A lone tyrosine on a loop stands out from an otherwise helical site on the target, a lysozyme inhibitor LprI-like N-terminal domain-containing protein from Vibrionaceae. The binder is an antibody Fv. All structures and binding effects described here are computed, and none is measured.

Target sequence: MKKRFYYPMVAAFILQTFFNTAFADYSKEFDQCIDTWGASTPSVVKCMNEELSKRDKLLNTAYKQYMARIQDFRKEDLRKTQRLWIQYRDAKCGMFYHSESGSGGLEDLSDCMITETIQRTKELNEGW

Starting design: VH: QVQLVQSGAEVKKPGSSVKVSCKASGGTFSANVMHWVRQAPGQGLEWIGRIFPEYGLTNYNQKFKGRATITADKSTSTAYMELSSLRSEDTAVYYCARQKSGFFKNLDYWGQGTLVTVSS VL: QIQLTQSPSSLSASVGDRVTITCSASSSINNIYWYQQKPGKAPKAWIYYADLLESGVPSRFSGSGSGTDYTLTISSLQPEDFATYYCQQSDDLPWTFGGGTKVEIK

Here is the predicted structure of the unmutated complex.
Amino acid sequence: MKKRFYYPMVAAFILQTFFNTAFADYSKEFDQCIDTWGASTPSVVKCMNEELSKRDKLLNTAYKQYMARIQDFRKEDLRKTQRLWIQYRDAKCGMFYHSESGSGGLEDLSDCMITETIQRTKELNEGW
Amino acid sequence: QVQLVQSGAEVKKPGSSVKVSCKASGGTFSANVMHWVRQAPGQGLEWIGRIFPEYGLTNYNQKFKGRATITADKSTSTAYMELSSLRSEDTAVYYCARQKSGFFKNLDYWGQGTLVTVSS
Amino acid sequence: QIQLTQSPSSLSASVGDRVTITCSASSSINNIYWYQQKPGKAPKAWIYYADLLESGVPSRFSGSGSGTDYTLTISSLQPEDFATYYCQQSDDLPWTFGGGTKVEIK
Repeated sequence: MKKRFYYPMVAAFILQTFFNTAFADYSKEFDQCIDTWGASTPSVVKCMNEELSKRDKLLNTAYKQYMARIQDFRKEDLRKTQRLWIQYRDAKCGMFYHSESGSGGLEDLSDCMITETIQRTKELNEGW
Repeated sequence: QVQLVQSGAEVKKPGSSVKVSCKASGGTFSANVMHWVRQAPGQGLEWIGRIFPEYGLTNYNQKFKGRATITADKSTSTAYMELSSLRSEDTAVYYCARQKSGFFKNLDYWGQGTLVTVSS
Repeated sequence: QIQLTQSPSSLSASVGDRVTITCSASSSINNIYWYQQKPGKAPKAWIYYADLLESGVPSRFSGSGSGTDYTLTISSLQPEDFATYYCQQSDDLPWTFGGGTKVEIK
């Protein structure tokens, strides 16, 4: 990629892209990473790894906060649900990547991981 | 059933280089991150660096000051770590260890270790 | 870089004892990871996300903590728990490990 994709025509495209893209729930830091490194597949995956790291931290914060506010007799059940959810996420998202899918499959896997982690964070923040 | 098999023990002289290999099986090599960790005799664990095999991105512990080089060959599912300008304090067991993609922050599978002995 | 200080460096305890190992970070971290290492063997992933047990880890193990202070607890020590336990952080590069806690059975 020779240039950033955020030049003047890209400004209008950026607004349309963010409203219509699969990345709509990603952080502003992800947008800044893409702006810095470009939109090639290696750069997108790099920026997705950074986004997932951020979302993993938010997930763990939500998990610890929910753990702290539930009764003691429910805590082991919550640990069990979290282990099962991690296994589910990994199995589901792992379906996107095979040796035949190339680096595009790694993008799909990474997006699946980020999206599932955002959703689980919302569930944990809400409680049940 | 992820399995990481490392190359055999080596005896090296100071100032030389060593290249340790780590062959992965039973998983998706390119989707994972391969780390290298060493353990001097009777000591704790020390992180050397990592590689993302799909696009070759590496990160290194600055302690090694450019002496470490980590590479990967996707076609053989093998990662390599080369340490140059060896010193006696580099005597250690060198482990490769897998991080499941960039979203896990622990090392879930480890190789058996490669003893590198640096002696004059 | 984030330094992890484990305490104690070693301990001896009897079968059935409750054992607690601590790991303190030089700055706040989101999670801690624990590894078990037996002599002559590679480390094994043991506890992730501070308090979730890896598959096959006995329920007598537990983890807790947040911020800078984390613990691993063995509620009723068994002979097979003889090992060195390491904590690890992955919040910042370089990844760092604690110095280890060697657990010996009397």

Numbering runs sequentially along each chain. Binder residues carry the prefix VH or VL, and unprefixed residues belong to the target.

At the start, that tyrosine, Tyr97, lies against VH Thr28, VH Ser30 and VH Ala31 and hydrogen-bonds to VH Glu54. CDR-H3 meets a hydrophobic patch of Leu52, Leu109 and Met113, while VL covers a more polar surface that includes Asp56, Asn60 and Arg79. Each candidate is built on the best design so far, the incumbent.

## Candidate 1

The edits are VH F52M, VL Y48N, VL Y49N and VL D91Y. Both tyrosines rest on Ile86, and VL Tyr49 also contacts Asn60 and hydrogen-bonds to Asp56. VH Phe52 grazes Asn49, and VL Asp91 grazes Lys57.

These edits probably leave the binder holding the target far less tightly, and they are dropped. No reliable pose emerges, but asparagine may be too short to replace the tyrosine rings.

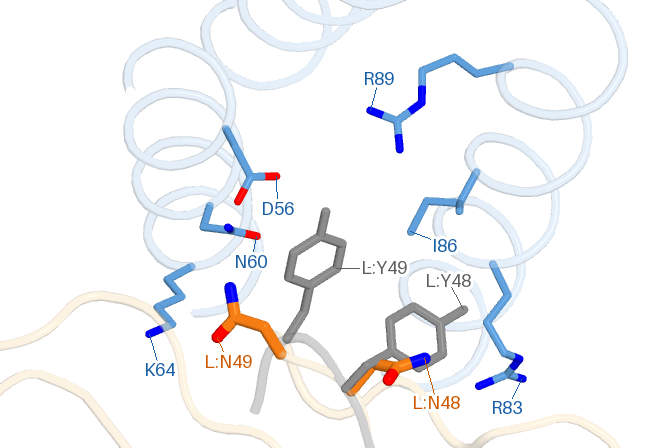
VL Y49N and VL Y48N are laid onto the earlier pose near Asp56, Asn60 and Ile86, with old side chains gray, new ones orange and target residues blue. Dashes in these pictures mark polar contacts in a single prediction; the text goes by what most predictions agree on, which may be fewer bonds.

## Candidate 2

This candidate combines VH Y55P, VH K105R and VL N30H. VH Tyr55 covers Pro42 and Val45 and hydrogen-bonds to Asn49, VH Lys105 touches Ser53, and VL Asn30 bonds to Lys57 and Lys64.

The combination is expected to raise affinity greatly and becomes the incumbent. VH Arg105 hydrogen-bonds to Ser53, the VL His30 backbone bonds to Asn60, and VH Phe52 settles against Asn49. These gains may outweigh the retreat of VH Pro55 to Pro42 alone.

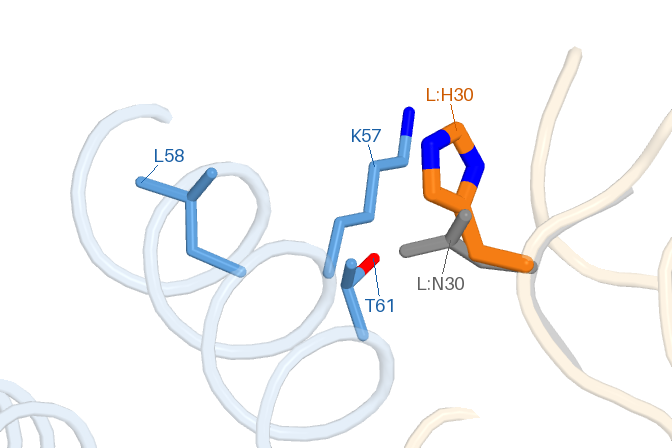
VL N30H is shown beside Lys57, Leu58 and Thr61.

## Candidate 3

The edits are VH S101N, VH F103K, VH F104L and VL L52I. VH Ser101 skims Leu109, VH Phe103 lies on Leu52 and Met113, VH Phe104 meets Ile86, and VL Leu52 spans Arg79, Gln82 and Arg83.

With these edits, the complex is predicted to form far less readily, so the incumbent stays. The model cannot place this variant with confidence. A charged lysine against the hydrophobic patch is one plausible cause.

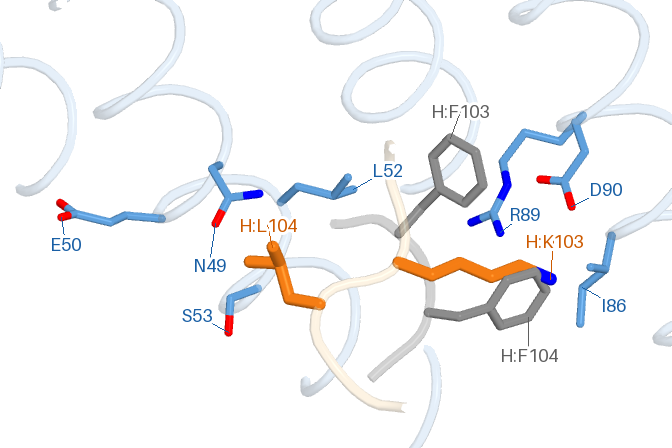
VH F103K and VH F104L are laid onto the earlier pose near Leu52 and Ile86.

## Candidate 4

Here VH G102S joins VL Y48Q, VL L53Y and VL D91V. VH Gly102 brushes Asn49 and Leu52, VL Tyr48 rests on Ile86, VL Leu53 grazes Arg83, and the VL Asp91 backbone bonds to Lys57.

Following these edits, modelled binding is much weaker, and none is kept. No dependable pose shows why, though losing the ring on Ile86 or the negative charge near Lys57 could contribute.

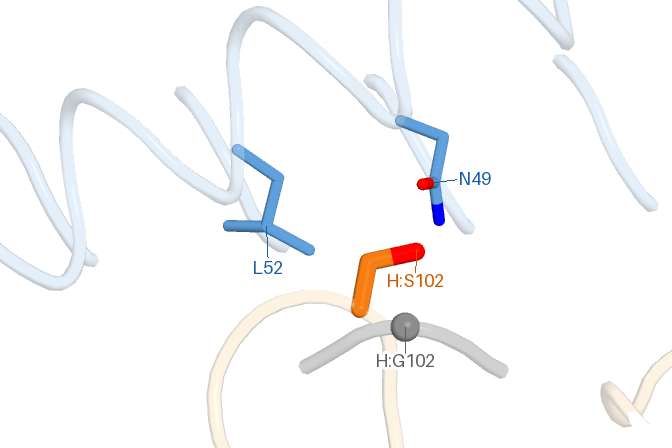
VH G102S is laid onto the earlier pose beside Asn49 and Leu52.

## Candidate 5

The edits are VH V33Y, VH P55Y and VH F103A. VH Val33 has no lasting contact, VH Pro55 touches Pro42, and VH Phe103 lies on Leu52 and Met113.

For this variant, predicted binding strength grows, making it the incumbent. VH Tyr55 covers Pro42, Val45 and Leu106, and VH Phe52 joins it on the latter two. VH Tyr33 just reaches Asn49, and VH Ala103 only skims Leu52, onto which VH Phe104 shifts from Ile86. Broader aromatic packing by CDR-H2 may explain the gain, although no edit is isolated.

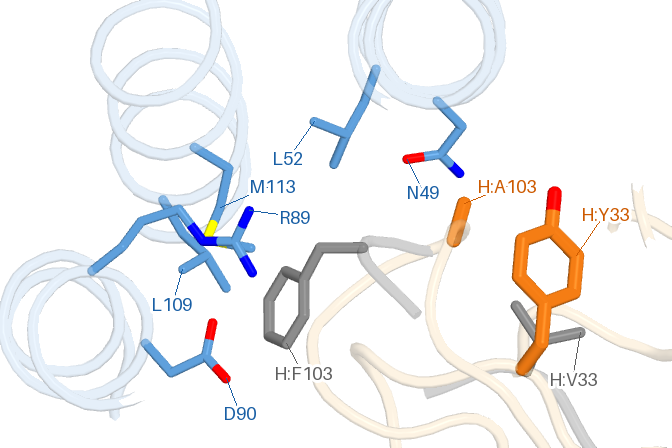
VH F103A and VH V33Y appear with Asn49, Leu52 and Met113.

## Candidate 6

This candidate carries VH F52I, VH Y55F, VH A103T and VL A50E. The two aromatics share Val45 and Leu106, while VH Ala103 grazes Leu52 and VL Ala50 grazes Lys64.

Against the incumbent, its computed binding is judged worse, and it is set aside. Yet VH Phe55 spreads onto Thr41 and Ser103, VH Thr103 bonds to Arg89, and VL Glu50 forms a salt bridge with Lys64. VH Ile52 loses the packing of the old ring, which may cost more than these additions repay.

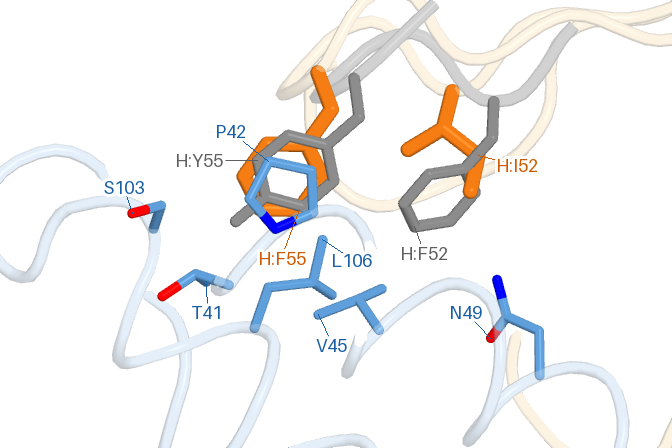
VH Y55F and VH F52I appear with Pro42, Val45 and Leu106.

## Candidate 7

The single edit VH G102L replaces a glycine that has no stable contact in the incumbent.

The edit probably leaves the binder holding the target about as tightly, and it is not adopted. The leucine only brushes Asn49, Leu52 and Ser110, while VH Phe104 moves from Leu52 to Ile86. There seems to be room here, but little to grip.

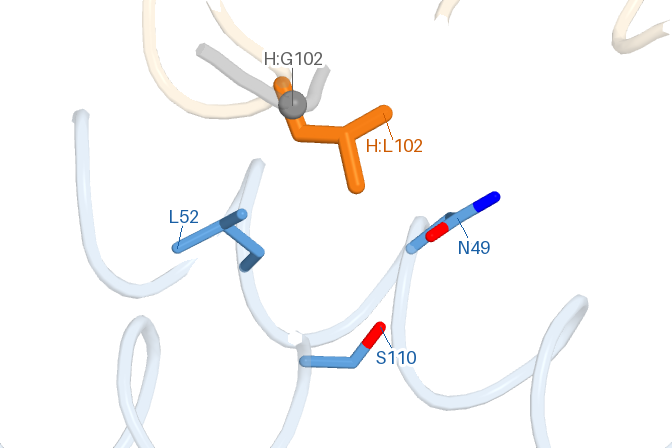
VH G102L is shown among Asn49, Leu52 and Ser110.

## Candidate 8

The edits are VH S101H, VH F104L and VL H30T. VH Ser101 touches Asp90, VH Phe104 touches Leu52, and VL His30 rests on Lys57 with backbone bonds to Asn60 and Lys64.

They are expected to leave affinity roughly intact, and the incumbent stays. VH His101 meets Leu109, VH Leu104 covers Leu52 and Met113, and VL Thr30 contacts Lys57, Asn60 and Thr61. Old contacts appear to be traded for comparable ones.

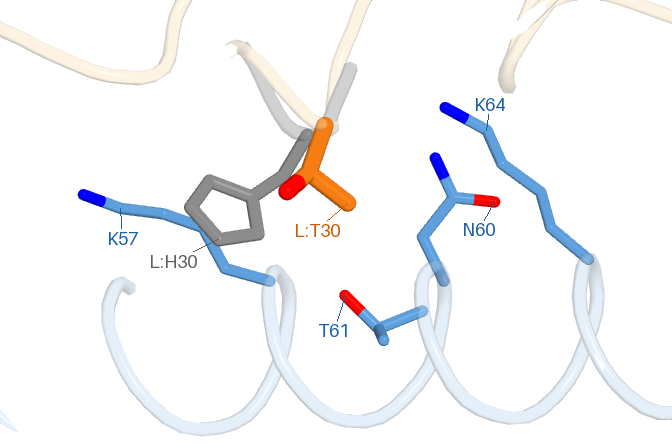
VL H30T appears with Lys57, Asn60, Thr61 and Lys64.

## Candidate 9

VH S101H now comes alone, replacing the serine that touches Asp90.

With this edit, the complex is predicted to form about as readily, so the serine remains. Histidine lies against Leu109 and hydrogen-bonds to Ser110. That bond may merely repay the cost of stripping water from its partners.

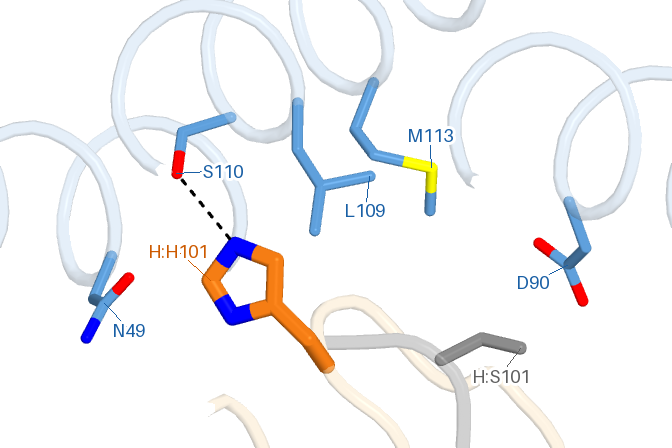
VH S101H appears with Asp90, Leu109 and Ser110.

## Candidate 10

VH F104T puts a small polar side chain in place of the ring resting on Leu52.

Following this edit, the binder is modelled to bind more strongly and becomes the incumbent. Threonine only grazes Asp56, Ile86 and Arg89. VH Ala103 now meets Asp56 and VL Tyr49 regains Asn60, although CDR-L1 loses hydrogen bonds to Asn60. The smaller residue perhaps suits the charged surroundings and lets its neighbours settle.

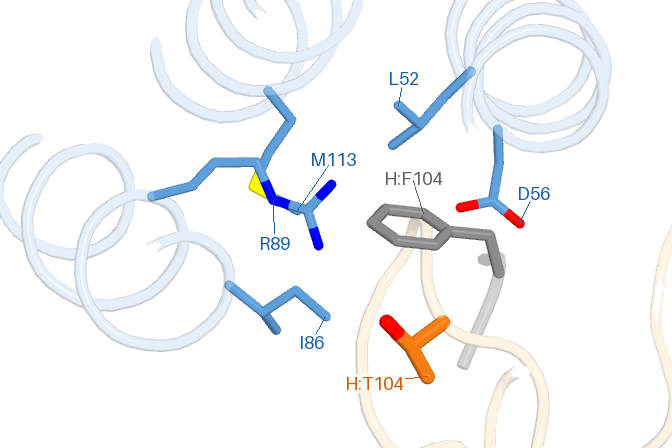
VH F104T appears with Leu52, Asp56, Ile86 and Arg89.

## Candidate 11

The edits are VH F52R, VH R105G, VL Y33R and VL D91T. VH Phe52 covers Val45 and Leu106, VH Arg105 forms a salt bridge with Asp56, VL Tyr33 skims Asp56, and VL Asp91 holds Lys57.

For this variant, predicted binding strength shrinks sharply, and the incumbent stands. VH Arg52 bonds to Asn49 but leaves Val45, VH Gly105 and VL Arg33 make no lasting contact, and VL Thr91 scarcely reaches Lys57. Lost charge pairing and hydrophobic cover are likely causes.

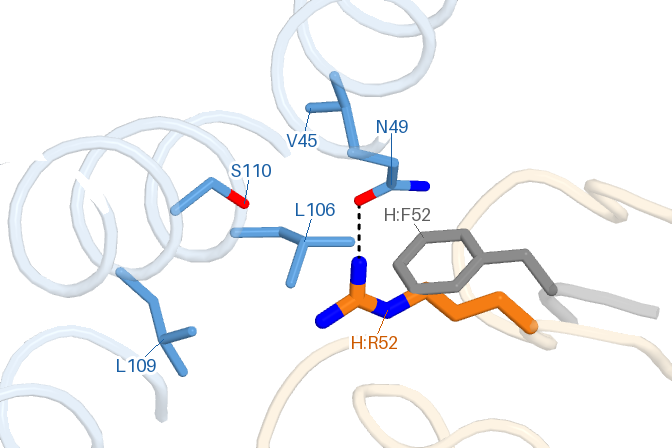
VH F52R appears with Val45, Asn49 and Leu106.

## Candidate 12

This candidate combines VH L57T, VH G102L, VH R105K and VL H30N. VH Leu57 touches Lys46, VH Gly102 grazes Leu52, VH Arg105 pairs with Asp56, and VL His30 contacts Lys57 and Lys64.

Its computed binding is judged better than that of the incumbent, which it replaces. VL Asn30 adds hydrogen bonds to Asn60, Thr61 and the Lys57 backbone. VH Lys105 trades Asp56 for Ser53, VH Thr57 loses contact, and VH Leu102 touches only lightly. The asparagine's amide, both donor and acceptor, is a plausible but unisolated contributor.

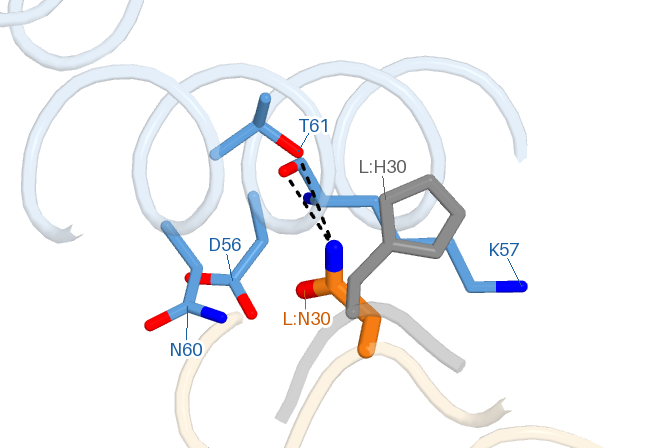
VL H30N appears with Lys57, Asn60 and Thr61.

## Candidate 13

The edits are VH L102F, VH A103G and VH K105W. VH Leu102 brushes Asn49, Leu52, Leu109 and Ser110, VH Ala103 rests on Leu52, and VH Lys105 bonds to Ser53.

They are expected to lower affinity and are discarded. Both new rings pack against the target, VH Trp105 bonds to Asp56, and the VH Gly103 backbone bonds to Arg89. Apart from a lost bond between VL Asn30 and Asn60, the contacts do not explain the decline.

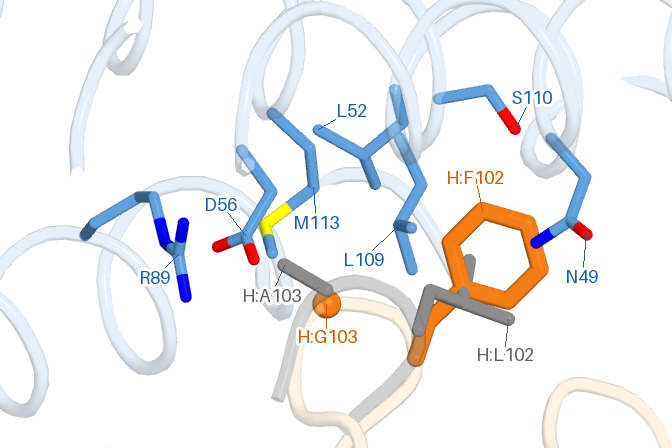
VH L102F and VH A103G appear with Leu52, Arg89 and Leu109.

## Candidate 14

Here VH S30R and VH L102V join VL Y49K and VL D91G. VH Ser30 skims Tyr97, VH Leu102 skims the Leu52 patch, VL Tyr49 spans Asp56 and Ile86, and the VL Asp91 backbone bonds to Lys57.

With these edits, the complex is predicted to form far less readily, and the incumbent stays. No trustworthy pose results. Lysine might pair with Asp56, but it presumably cannot reproduce a ring's packing on Ile86.

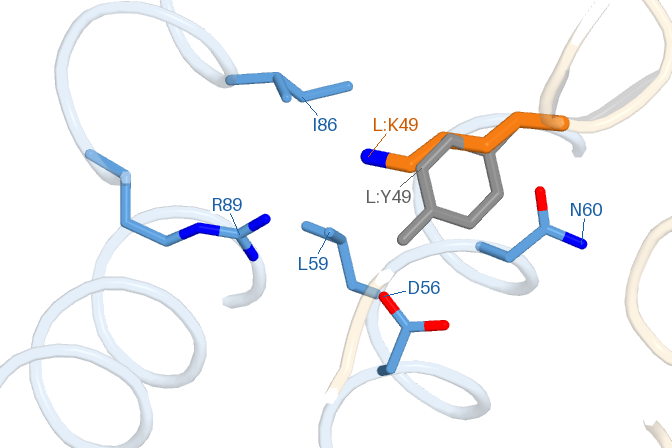
VL Y49K is laid onto the earlier pose near Asp56, Ile86 and Arg89.

## Candidate 15

VH S30D places an acid where serine only just reaches Tyr97.

Following this edit, modelled binding is about as strong as before, and the serine is retained. Aspartate lies against Tyr97 and hydrogen-bonds to it, but competition from water may cancel the benefit.

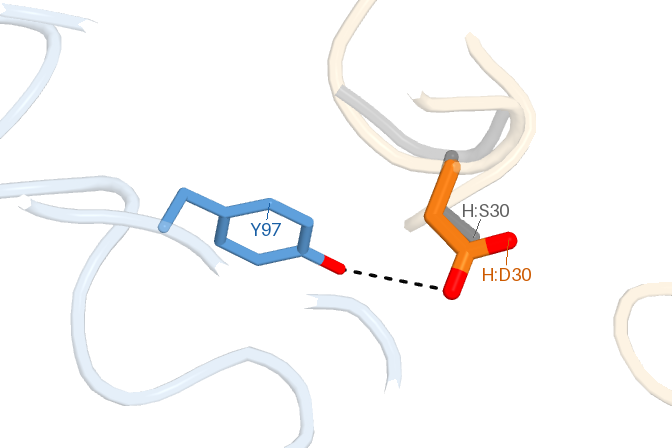
VH S30D is shown beside Tyr97.

## Candidate 16

The edits are VH A31K, VL N31S and VL L93Y. VH Ala31 rests on Tyr97, VL Asn31 hydrogen-bonds to Asn60, and VL Leu93 has no lasting contact.

For this variant, predicted binding strength persists, leaving the incumbent in place. VH Lys31 keeps Tyr97 and adds Leu106, VL Ser31 nearly loses Asn60, and VL Tyr93 stays unengaged. The gain and loss may balance.

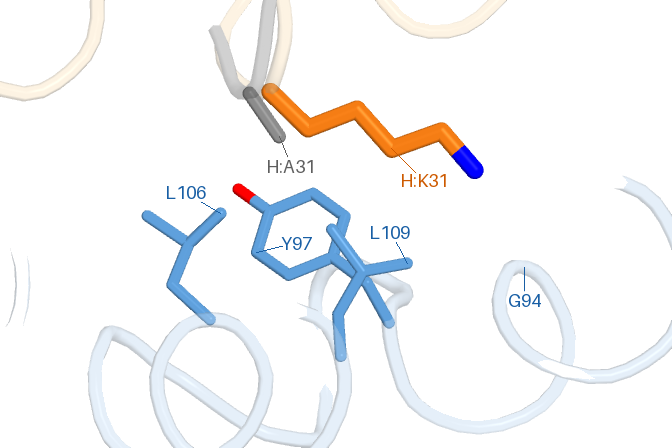
VH A31K appears with Tyr97 and Leu106.

## Candidate 17

This candidate carries VH Y55R, VH L102W, VH A103I and VL Y49H. VH Tyr55 covers Pro42, Val45 and Leu106, VH Leu102 grazes Leu52, VH Ala103 rests on it, and VL Tyr49 spans Asp56 and Ile86.

Against the incumbent, its computed binding is judged far worse, and it is dropped. Its pose is uncertain, but losing both tyrosines and crowding CDR-H3 are reasonable suspects.

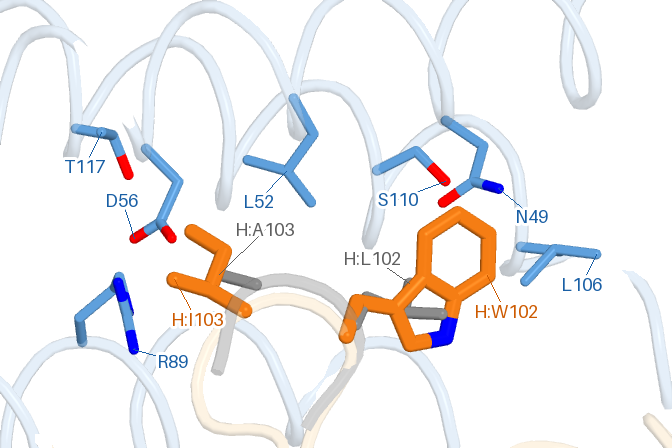
VH L102W and VH A103I are laid onto the earlier pose near Asn49, Leu52 and Asp56.

## What the target wants

Candidate 12 is the best design overall, with a confidently modelled interface and far better predicted binding than the start. Its net edits are VH V33Y, VH L57T, VH G102L, VH F103A and VH F104T. All edits of candidate 2 have reverted, which suggests that their value depends on context.

Final design: VH: QVQLVQSGAEVKKPGSSVKVSCKASGGTFSANYMHWVRQAPGQGLEWIGRIFPEYGTTNYNQKFKGRATITADKSTSTAYMELSSLRSEDTAVYYCARQKSLATKNLDYWGQGTLVTVSS VL: QIQLTQSPSSLSASVGDRVTITCSASSSINNIYWYQQKPGKAPKAWIYYADLLESGVPSRFSGSGSGTDYTLTISSLQPEDFATYYCQQSDDLPWTFGGGTKVEIK

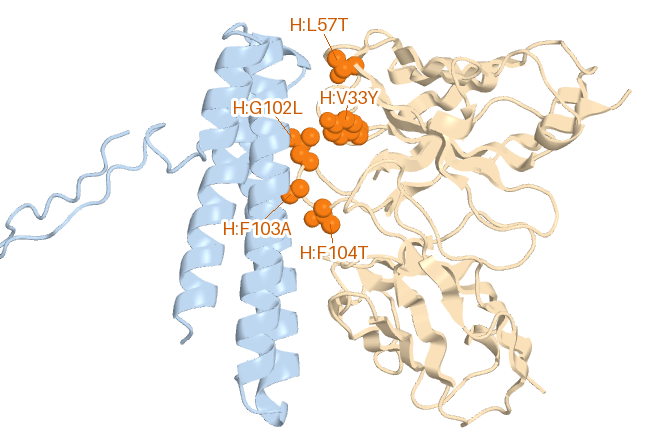
The final complex shows the target in pale blue and the binder in pale orange, with side chains that differ from the start as orange spheres.

The predictions favor aromatic rings at VH 52 and VH 55, over Pro42, Val45 and Leu106. In CDR-H3 they favor small residues, with alanine at VH 103 against Leu52 and threonine at VH 104, the only gain traced to a single edit. Lysine or arginine suits VH 105, near Ser53 and Asp56.

In VL they favor VL Tyr49 across Asp56 and Ile86, VL Asp91 beside Lys57, and a hydrogen-bonding residue such as VL Asn30 along Lys57, Asn60 and Thr61. VH Glu54 on Tyr97, VL Asp51 on Tyr63 and Arg79, and VL Leu52 on Arg79, Gln82 and Arg83 also carry the interface, though none is tested alone.

Added contacts at VH 30 and VH 101 bring no clear predicted benefit. The predictions disfavor designs that replace VL Tyr48, VL Tyr49, VL Asp91 or VH Phe52, or that set a positive charge against the hydrophobic patches at VH 52, VH 55 or VH 103, although each of these cautions rests on edits made in combination.